Scientist: The target is a bacterial PTS EIIA type-2 domain-containing protein.

Target sequence: MTRISDYIKLAFIKTDSQSKSKKKIIEEMVKMLEDAKEVSKKKSLEVYKALLRRESMGSTGIGQGVALPHVKISIIKKTRLLFANSASGIEFNSLDGEPVNIVFLLVGPDTSGAEYIKILSTLAQNLNDPYFRRSLAAARKKKEVLDVIRKKEKS

Starting minibinder: DEAEKLLKAIEKKVKKIGPGNKKAQFHFRFAMMLYADGDIEKELLEEELEKILKQVEEEEKNQ

Backbone model:
Amino acid sequence: MTRISDYIKLAFIKTDSQSKSKKKIIEEMVKMLEDAKEVSKKKSLEVYKALLRRESMGSTGIGQGVALPHVKISIIKKTRLLFANSASGIEFNSLDGEPVNIVFLLVGPDTSGAEYIKILSTLAQNLNDPYFRRSLAAARKKKEVLDVIRKKEKS
Amino acid sequence: DEAEKLLKAIEKKVKKIGPGNKKAQFHFRFAMMLYADGDIEKELLEEELEKILKQVEEEEKNQ
Repeated sequence: MTRISDYIKLAFIKTDSQSKSKKKIIEEMVKMLEDAKEVSKKKSLEVYKALLRRESMGSTGIGQGVALPHVKISIIKKTRLLFANSASGIEFNSLDGEPVNIVFLLVGPDTSGAEYIKILSTLAQNLNDPYFRRSLAAARKKKEVLDVIRKKEKS
Repeated sequence: DEAEKLLKAIEKKVKKIGPGNKKAQFHFRFAMMLYADGDIEKELLEEELEKILKQVEEEEKNQ
């Protein structure tokens, strides 16, 4: 079973993001990758552009306050998962027309086919649980986010 | 362009599933996302929609 907690760490978690739009939250989360040295400053713009290009193919705001922006790009060496929540909501052009309160951003190398799909599938399966969504949205500290994820993985 | 039209038509059907089946809507929108990624083909996406709609109909009959 794929464990989400293997791909996320404190440096990849933002609580109470003040970003109000799709572009701003994706920009903020790419900056988190850069700050964690997962991507160089020179290459972070390419990652940002690739994420936005993927969004233009169809919004990853799949409803229920959830967005799953993602891209495979050779610049990224290891599959990484980032998290942000927002109490006020993010305008993400979601497929159900509602704001987003939970963002999981997934980046991985071009070669990460099956692993990458399993992470997205596990996320979607877990996020279909309203208790999990409410717990993630309510978390105020990075450690709380990790605790919620680990608890869901044990249930 | 043709992929975009298919996704829009299917999203309309997903919204019609109704509020009692938000889990089914969420599940199917994830399949739409995989199609947009090029990870599954049109035929498989349509098969997933039919399975979800059939399951929703059966659940409604049993309530």

Colleague: All structures and binding effects discussed here are computed predictions, not measurements.

Scientist: The first step is K23I+F30P, in the binder's second helix. Lys23 makes a backbone hydrogen bond with target Asn128, and Phe30 rests against target Leu120, Ser121 and Ala124. What happens?

Colleague: Predicted binding is greatly reduced, and no reliable bound arrangement emerges. Proline probably disrupts the helix while removing an aromatic contact, though either replacement could contribute.

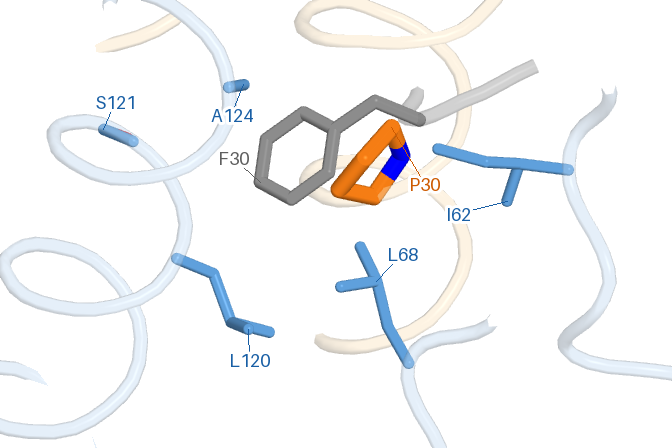
F30P near target Ile62, Leu68, Leu120, Ser121 and Ala124, with the old side chain gray, the new one orange and target residues blue. Throughout, dashed lines are the polar contacts of just the one model drawn; the text goes by what most predictions agree on, which may be fewer bonds.

Scientist: What about F26I+D37H? Binder Phe26 lies among target Ile62, Gly63, Gln64, Val66, Ala124, Leu127 and Asn128. Binder Asp37 forms a salt bridge with target Arg54 and a hydrogen bond with target His70.

Colleague: Predicted binding is reduced. The binder shifts, its Ile26 keeping much of the same patch while its Arg29 leaves target Leu95 and Asp96. The new His37 hydrogen-bonds to target Arg54 and the Met57 backbone, but the salt bridge is gone. Losing the ring, the charge or both may matter.

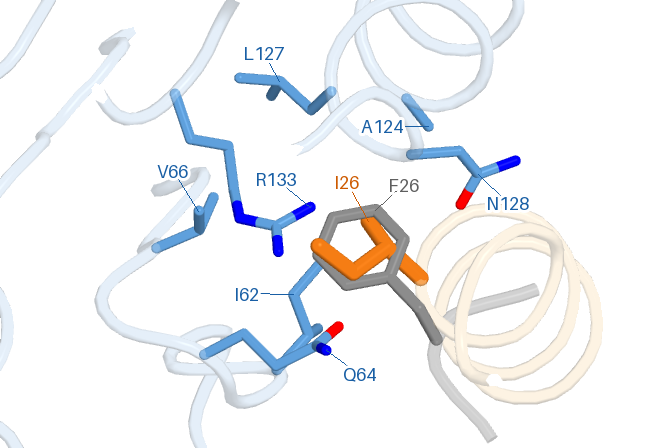
F26I beside target Ile62, Gln64, Val66, Ala124, Leu127 and Asn128.

Scientist: Next is K5R+D39S+E48T. Binder Asp39, in a loop, touches target Ile117, while Lys5 and Glu48, in the binder's first and third helices, have no steady partners.

Colleague: Predicted binding is improved, making this the current lead. Ser39 only grazes target Ile117, and the other new residues make no lasting contact, so the contacts don't explain the gain.

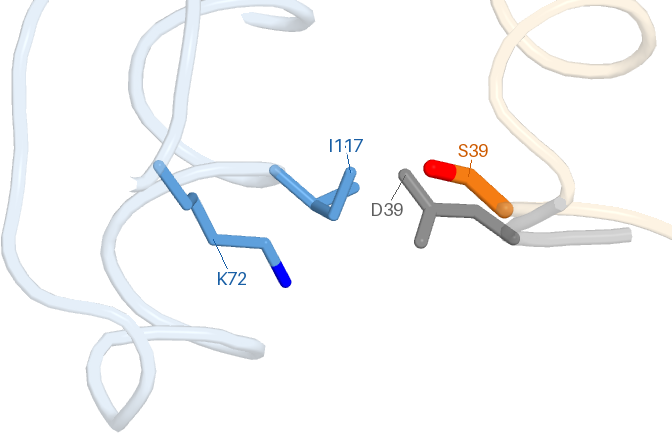
D39S with target Lys72 and Ile117.

Scientist: On that lead, how does F26V fare? The binder's ring spans the target's Ile62 loop and Ala124 helix.

Colleague: Predicted binding is sharply reduced, with no dependable placement of the binder. Valine is probably too short to bridge those surfaces, and its branching near the backbone suits helices poorly.

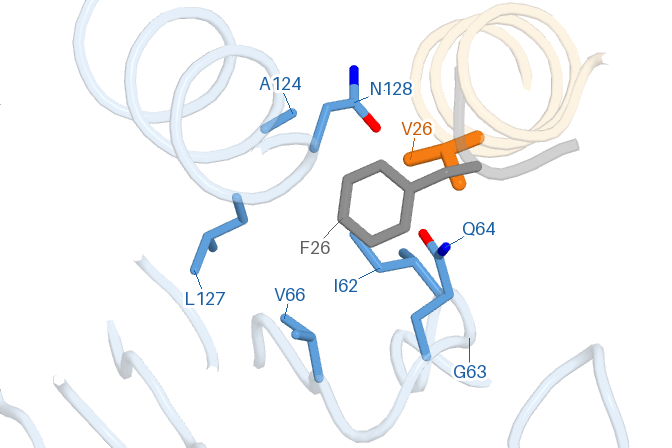
F26V among target Ile62, Gln64, Val66, Ala124 and Leu127.

Scientist: And K22H+K23Y? Binder Lys22 leans on target Gln64, and binder Lys23 on target Asn128.

Colleague: There is a large reduction in predicted binding, and the complex is too uncertain to describe. Rings may fit this polar edge less readily than flexible lysines, but their effects aren't separated.

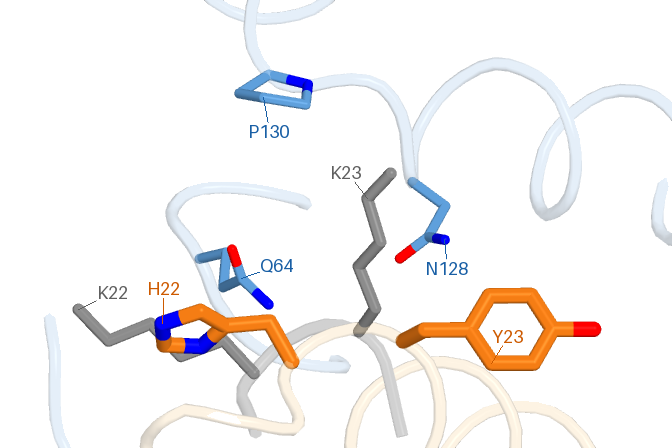
K22H+K23Y near target Gln64, Asn128 and Pro130.

Scientist: Take R29H+F30I+D37Q. Binder Arg29 touches target Ile62, Leu95 and Asp96. In the current lead, Phe30 reaches target Ile62 and Leu68 as well as the Leu120 helix, and Asp37 bonds with target Arg54 and His70.

Colleague: Predicted binding is heavily reduced, leaving no trustworthy complex. Arginine's reach, phenylalanine's broad face and aspartate's charge vanish together, and any could be responsible.

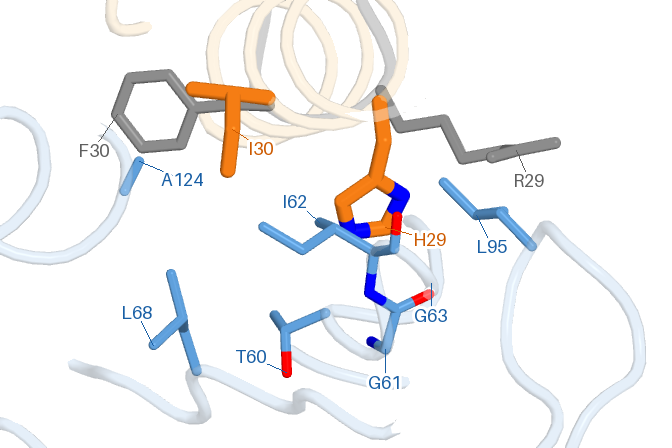
R29H+F30I laid onto the earlier design's pose, near target Thr60, Ile62, Leu68, Leu95 and Ala124.

Scientist: What does K23T do alone, where the binder's lysine touches target Asn128 and shares a backbone hydrogen bond with it?

Colleague: It reduces predicted binding. Threonine still touches Asn128 but lacks that bond, and a new one from binder His27 to Asn128 doesn't compensate. Threonine's branched shape may disturb the local helix geometry.

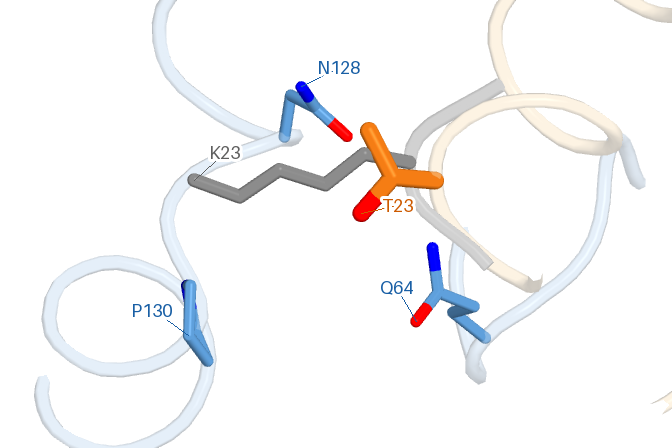
K23T beside target Gln64, Asn128 and Pro130.

Scientist: Then R29A+D37A replaces the binder's arginine by target Ile62, Leu95 and Asp96, and its aspartate by target Arg54 and His70.

Colleague: Predicted binding is greatly reduced, and the binder finds no convincing position. Alanine offers neither reach nor charge, so lost packing and charge pairing are both plausible causes.

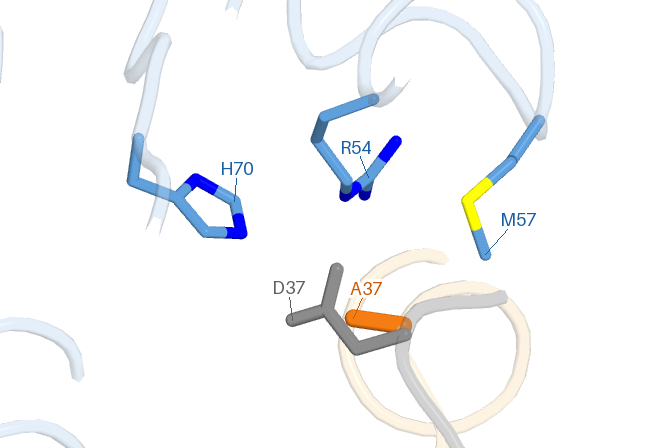
D37A laid onto the earlier design's pose, with target Arg54, Met57 and His70.

Scientist: How about V14A+M32Q? Neither Val14, in the binder's first helix, nor Met32, in its second, contacts the target steadily.

Colleague: This step improves predicted binding, and both replacements join the current lead. Ala14 still has no steady partner and Gln32 just brushes target Leu95, so the contacts give no clear reason.

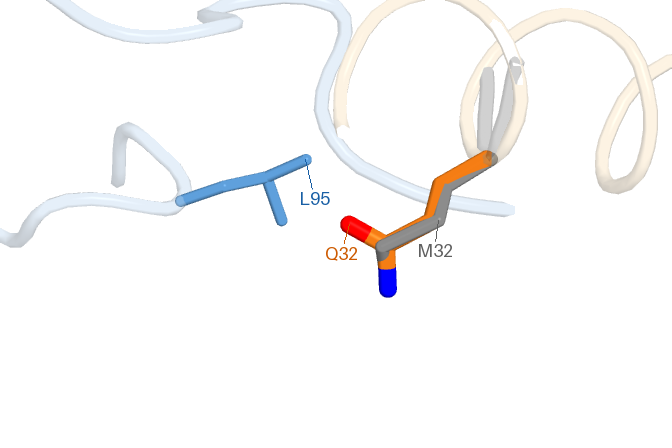
M32Q next to target Leu95.

Scientist: Now K23N+F30H+D37S. These binder positions face target Asn128, the nonpolar patch around target Leu68 and Leu120, and target Arg54 and His70, respectively.

Colleague: Predicted binding is much reduced. Asn23 lacks the backbone bond to target Asn128. His30 hydrogen-bonds to the target's Leu120 backbone but loses Ile62 and Leu68, while Ser37 hydrogen-bonds to target Arg54 and His70 without a salt bridge. Binder Lys22 also leaves target Gln64. Hydrogen bonds seem a poor exchange for the packing and charge lost.

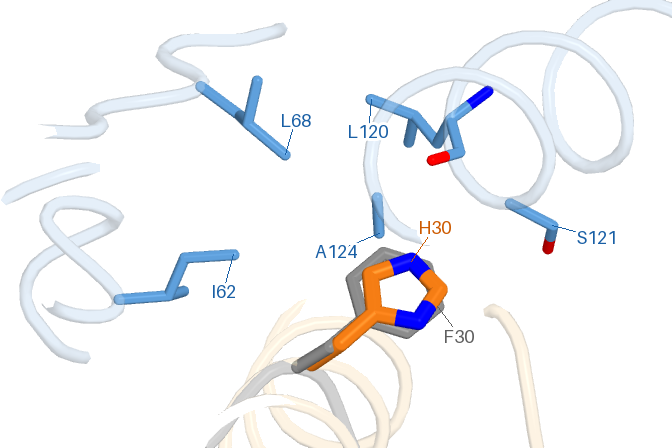
F30H among target Ile62, Leu68, Leu120, Ser121 and Ala124.

Scientist: What follows from K22L, where the binder's lysine rests on target Gln64?

Colleague: Predicted binding is essentially unchanged, so the current lead keeps lysine. Leucine also touches Gln64, suggesting that this contact needs no positive charge.

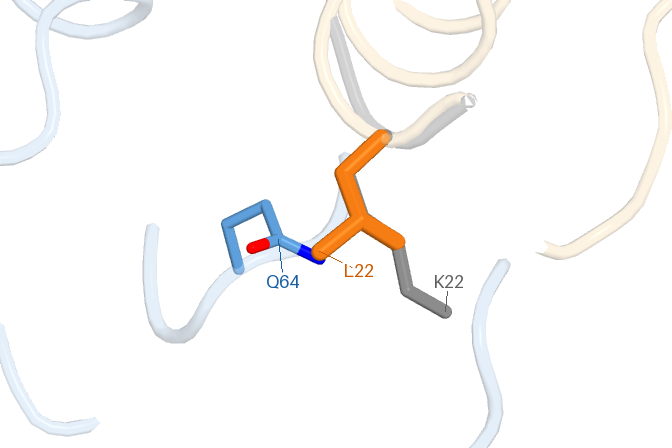
K22L beside target Gln64.

Scientist: And F26Y, at the binder ring lying between the target's Ile62 loop and Ala124 helix?

Colleague: Predicted binding is reduced. Tyrosine retains most contacts and hydrogen-bonds to the target's Ala124 backbone, but loses target Gly63. Since valine also fares poorly, the site seems to favor phenylalanine's particular size and nonpolar character.

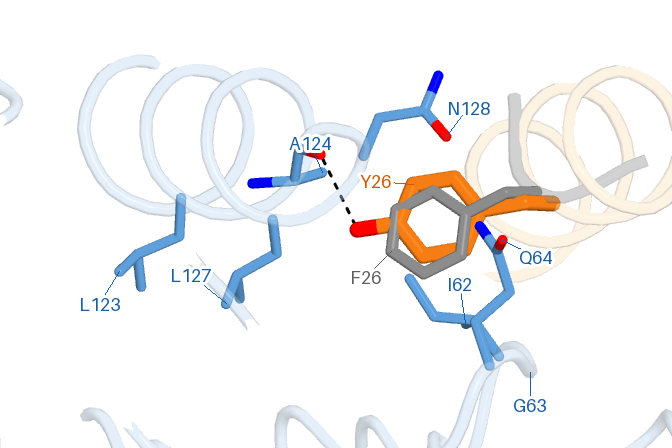
F26Y with target Ile62, Gly63, Gln64, Leu123, Ala124 and Leu127.

Scientist: Next comes H27W. His27, in the binder's second helix, only skims target Asn128.

Colleague: Predicted binding is greatly improved, and this becomes the current lead. Trp27 lies against target Ala124 and Gln125. Elsewhere, binder Ser39 gains a backbone hydrogen bond with target Lys72, and binder Ile40 and Leu44 meet target Ile117 and Gly113, respectively. The larger ring probably covers surface that histidine missed, and may help seat the binder's loop and third helix.

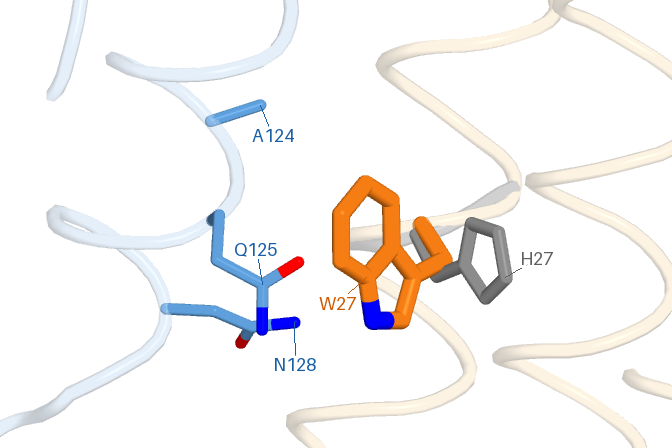
H27W beside target Ala124, Gln125 and Asn128.

Scientist: What about Q32K+S39D+T48E? Binder Gln32 now touches target Leu95, Ser39 has that backbone bond to target Lys72, and Thr48 meets target Ile117.

Colleague: With predicted binding about unchanged, the current lead stays. Those contacts all persist, Asp39 also rests against target Lys72, and Glu48 adds a hydrogen bond to target Ser121. These positions appear tolerant here, even of restoring the starting residues at 39 and 48.

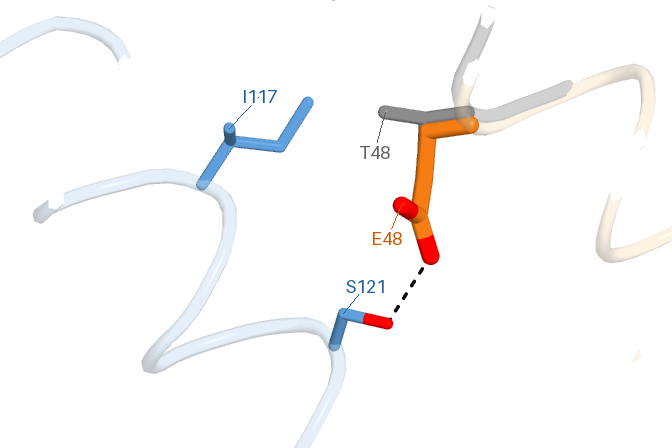
T48E near target Ile117 and Ser121.

Scientist: Consider F30N+M33Q. Binder Phe30 covers the patch around target Leu68 and Leu120. Binder Met33 touches target Thr60, Ile62, Leu68 and His70, with a backbone hydrogen bond to Arg54.

Colleague: Predicted binding is severely reduced, and no credible complex results. Polar amides are probably costly to bury against this largely nonpolar surface, although their separate effects are unknown.

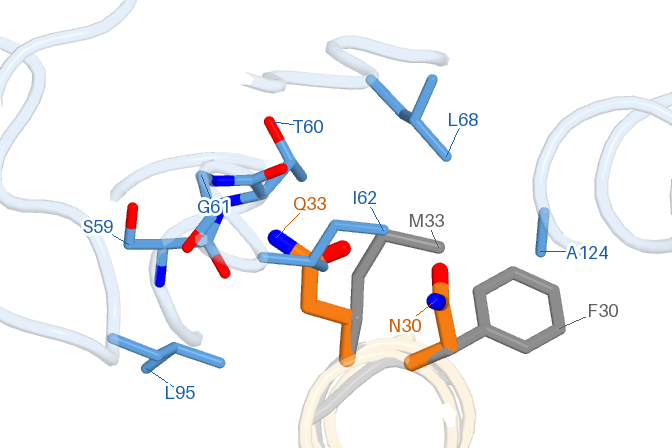
F30N+M33Q laid onto the earlier design's pose, near target Thr60, Ile62, Leu68, Leu95 and Ala124.

Scientist: How does K22H+R29H+E41Y do? Binder Lys22 touches target Gln64. Binder Arg29 contacts target Ile62, Leu95 and Asp96 and hydrogen-bonds to the Ile62 backbone. Glu41, in the binder's loop, forms a salt bridge with target Lys72.

Colleague: The reduction in predicted binding is large. His29 preserves arginine's contacts, but His22 hardly reaches target Gln64, and Tyr41 lies against target Tyr116, Ile117 and Leu120. Target Lys72 loses both the salt bridge and its bond with binder Ser39, while binder Phe26 and Phe30 lose some packing. Those losses may outweigh the new contacts, with no single replacement clearly at fault.

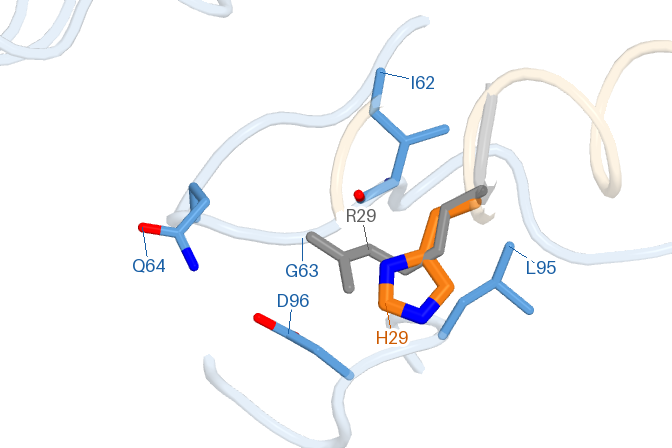
R29H with target Ile62, Gly63, Gln64, Leu95 and Asp96.

Scientist: And G38I? This glycine in the binder's loop makes only faint contact with target Met57.

Colleague: It leaves predicted binding roughly unchanged and isn't carried forward. Isoleucine does settle against Met57, but perhaps losing glycine's backbone freedom offsets that.

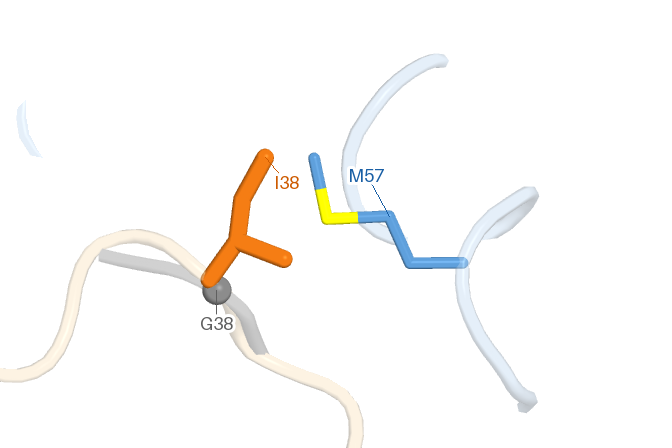
G38I beside target Met57.

Scientist: What happens with R29S+F30L+T48I? Binder Arg29 lies by target Ile62, Leu95 and Asp96, Phe30 covers the patch around target Leu68 and Leu120, and Thr48 touches target Ile117.

Colleague: Predicted binding is strongly reduced, and the binder's placement becomes unreliable. Serine may be too short, and leucine may not fill the space of a flat ring, but this step isolates none of the replacements.

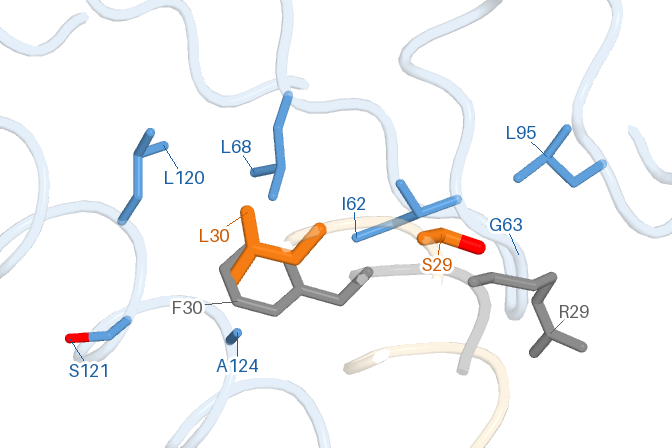
R29S+F30L near target Ile62, Leu68, Leu95, Leu120 and Ala124.

Scientist: Which design comes out best overall?

Colleague: The one carrying K5R+V14A+H27W+M32Q+D39S+E48T. Its predicted binding is greatly improved over the start, and its interface is modelled with confidence.

Final sequence: DEAERLLKAIEKKAKKIGPGNKKAQFWFRFAQMLYADGSIEKELLEETLEKILKQVEEEEKNQ

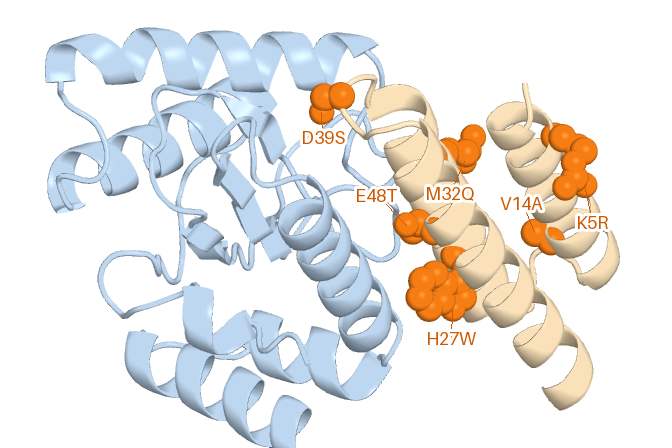
The whole final complex, with the target pale blue, the binder pale orange and side chains that differ from the start as orange spheres.

Scientist: So what does this target want from a binder?

Colleague: The predictions favor a second helix presenting large nonpolar side chains: Phe26 between target Ile62 and Leu127, Phe30 and Met33 around target Leu68, and Trp27 against target Ala124 and Gln125. Single replacements support the choices at 26 and 27, whereas the evidence for 30 and 33 comes from combined changes.

Around that core, they favor binder Lys23 by target Asn128, Arg29 reaching toward target Leu95 and Asp96, and acidic residues at binder positions 37 and 41 to pair with target Arg54 and Lys72. Of these, only Lys23 is varied alone. There appears to be more freedom at binder positions 32, 38, 39 and 48, and position 22 accepts leucine.

The predictions argue against proline in the contact helix, smaller or more polar core residues, and giving up the salt bridges, even in exchange for extra hydrogen bonds or packing.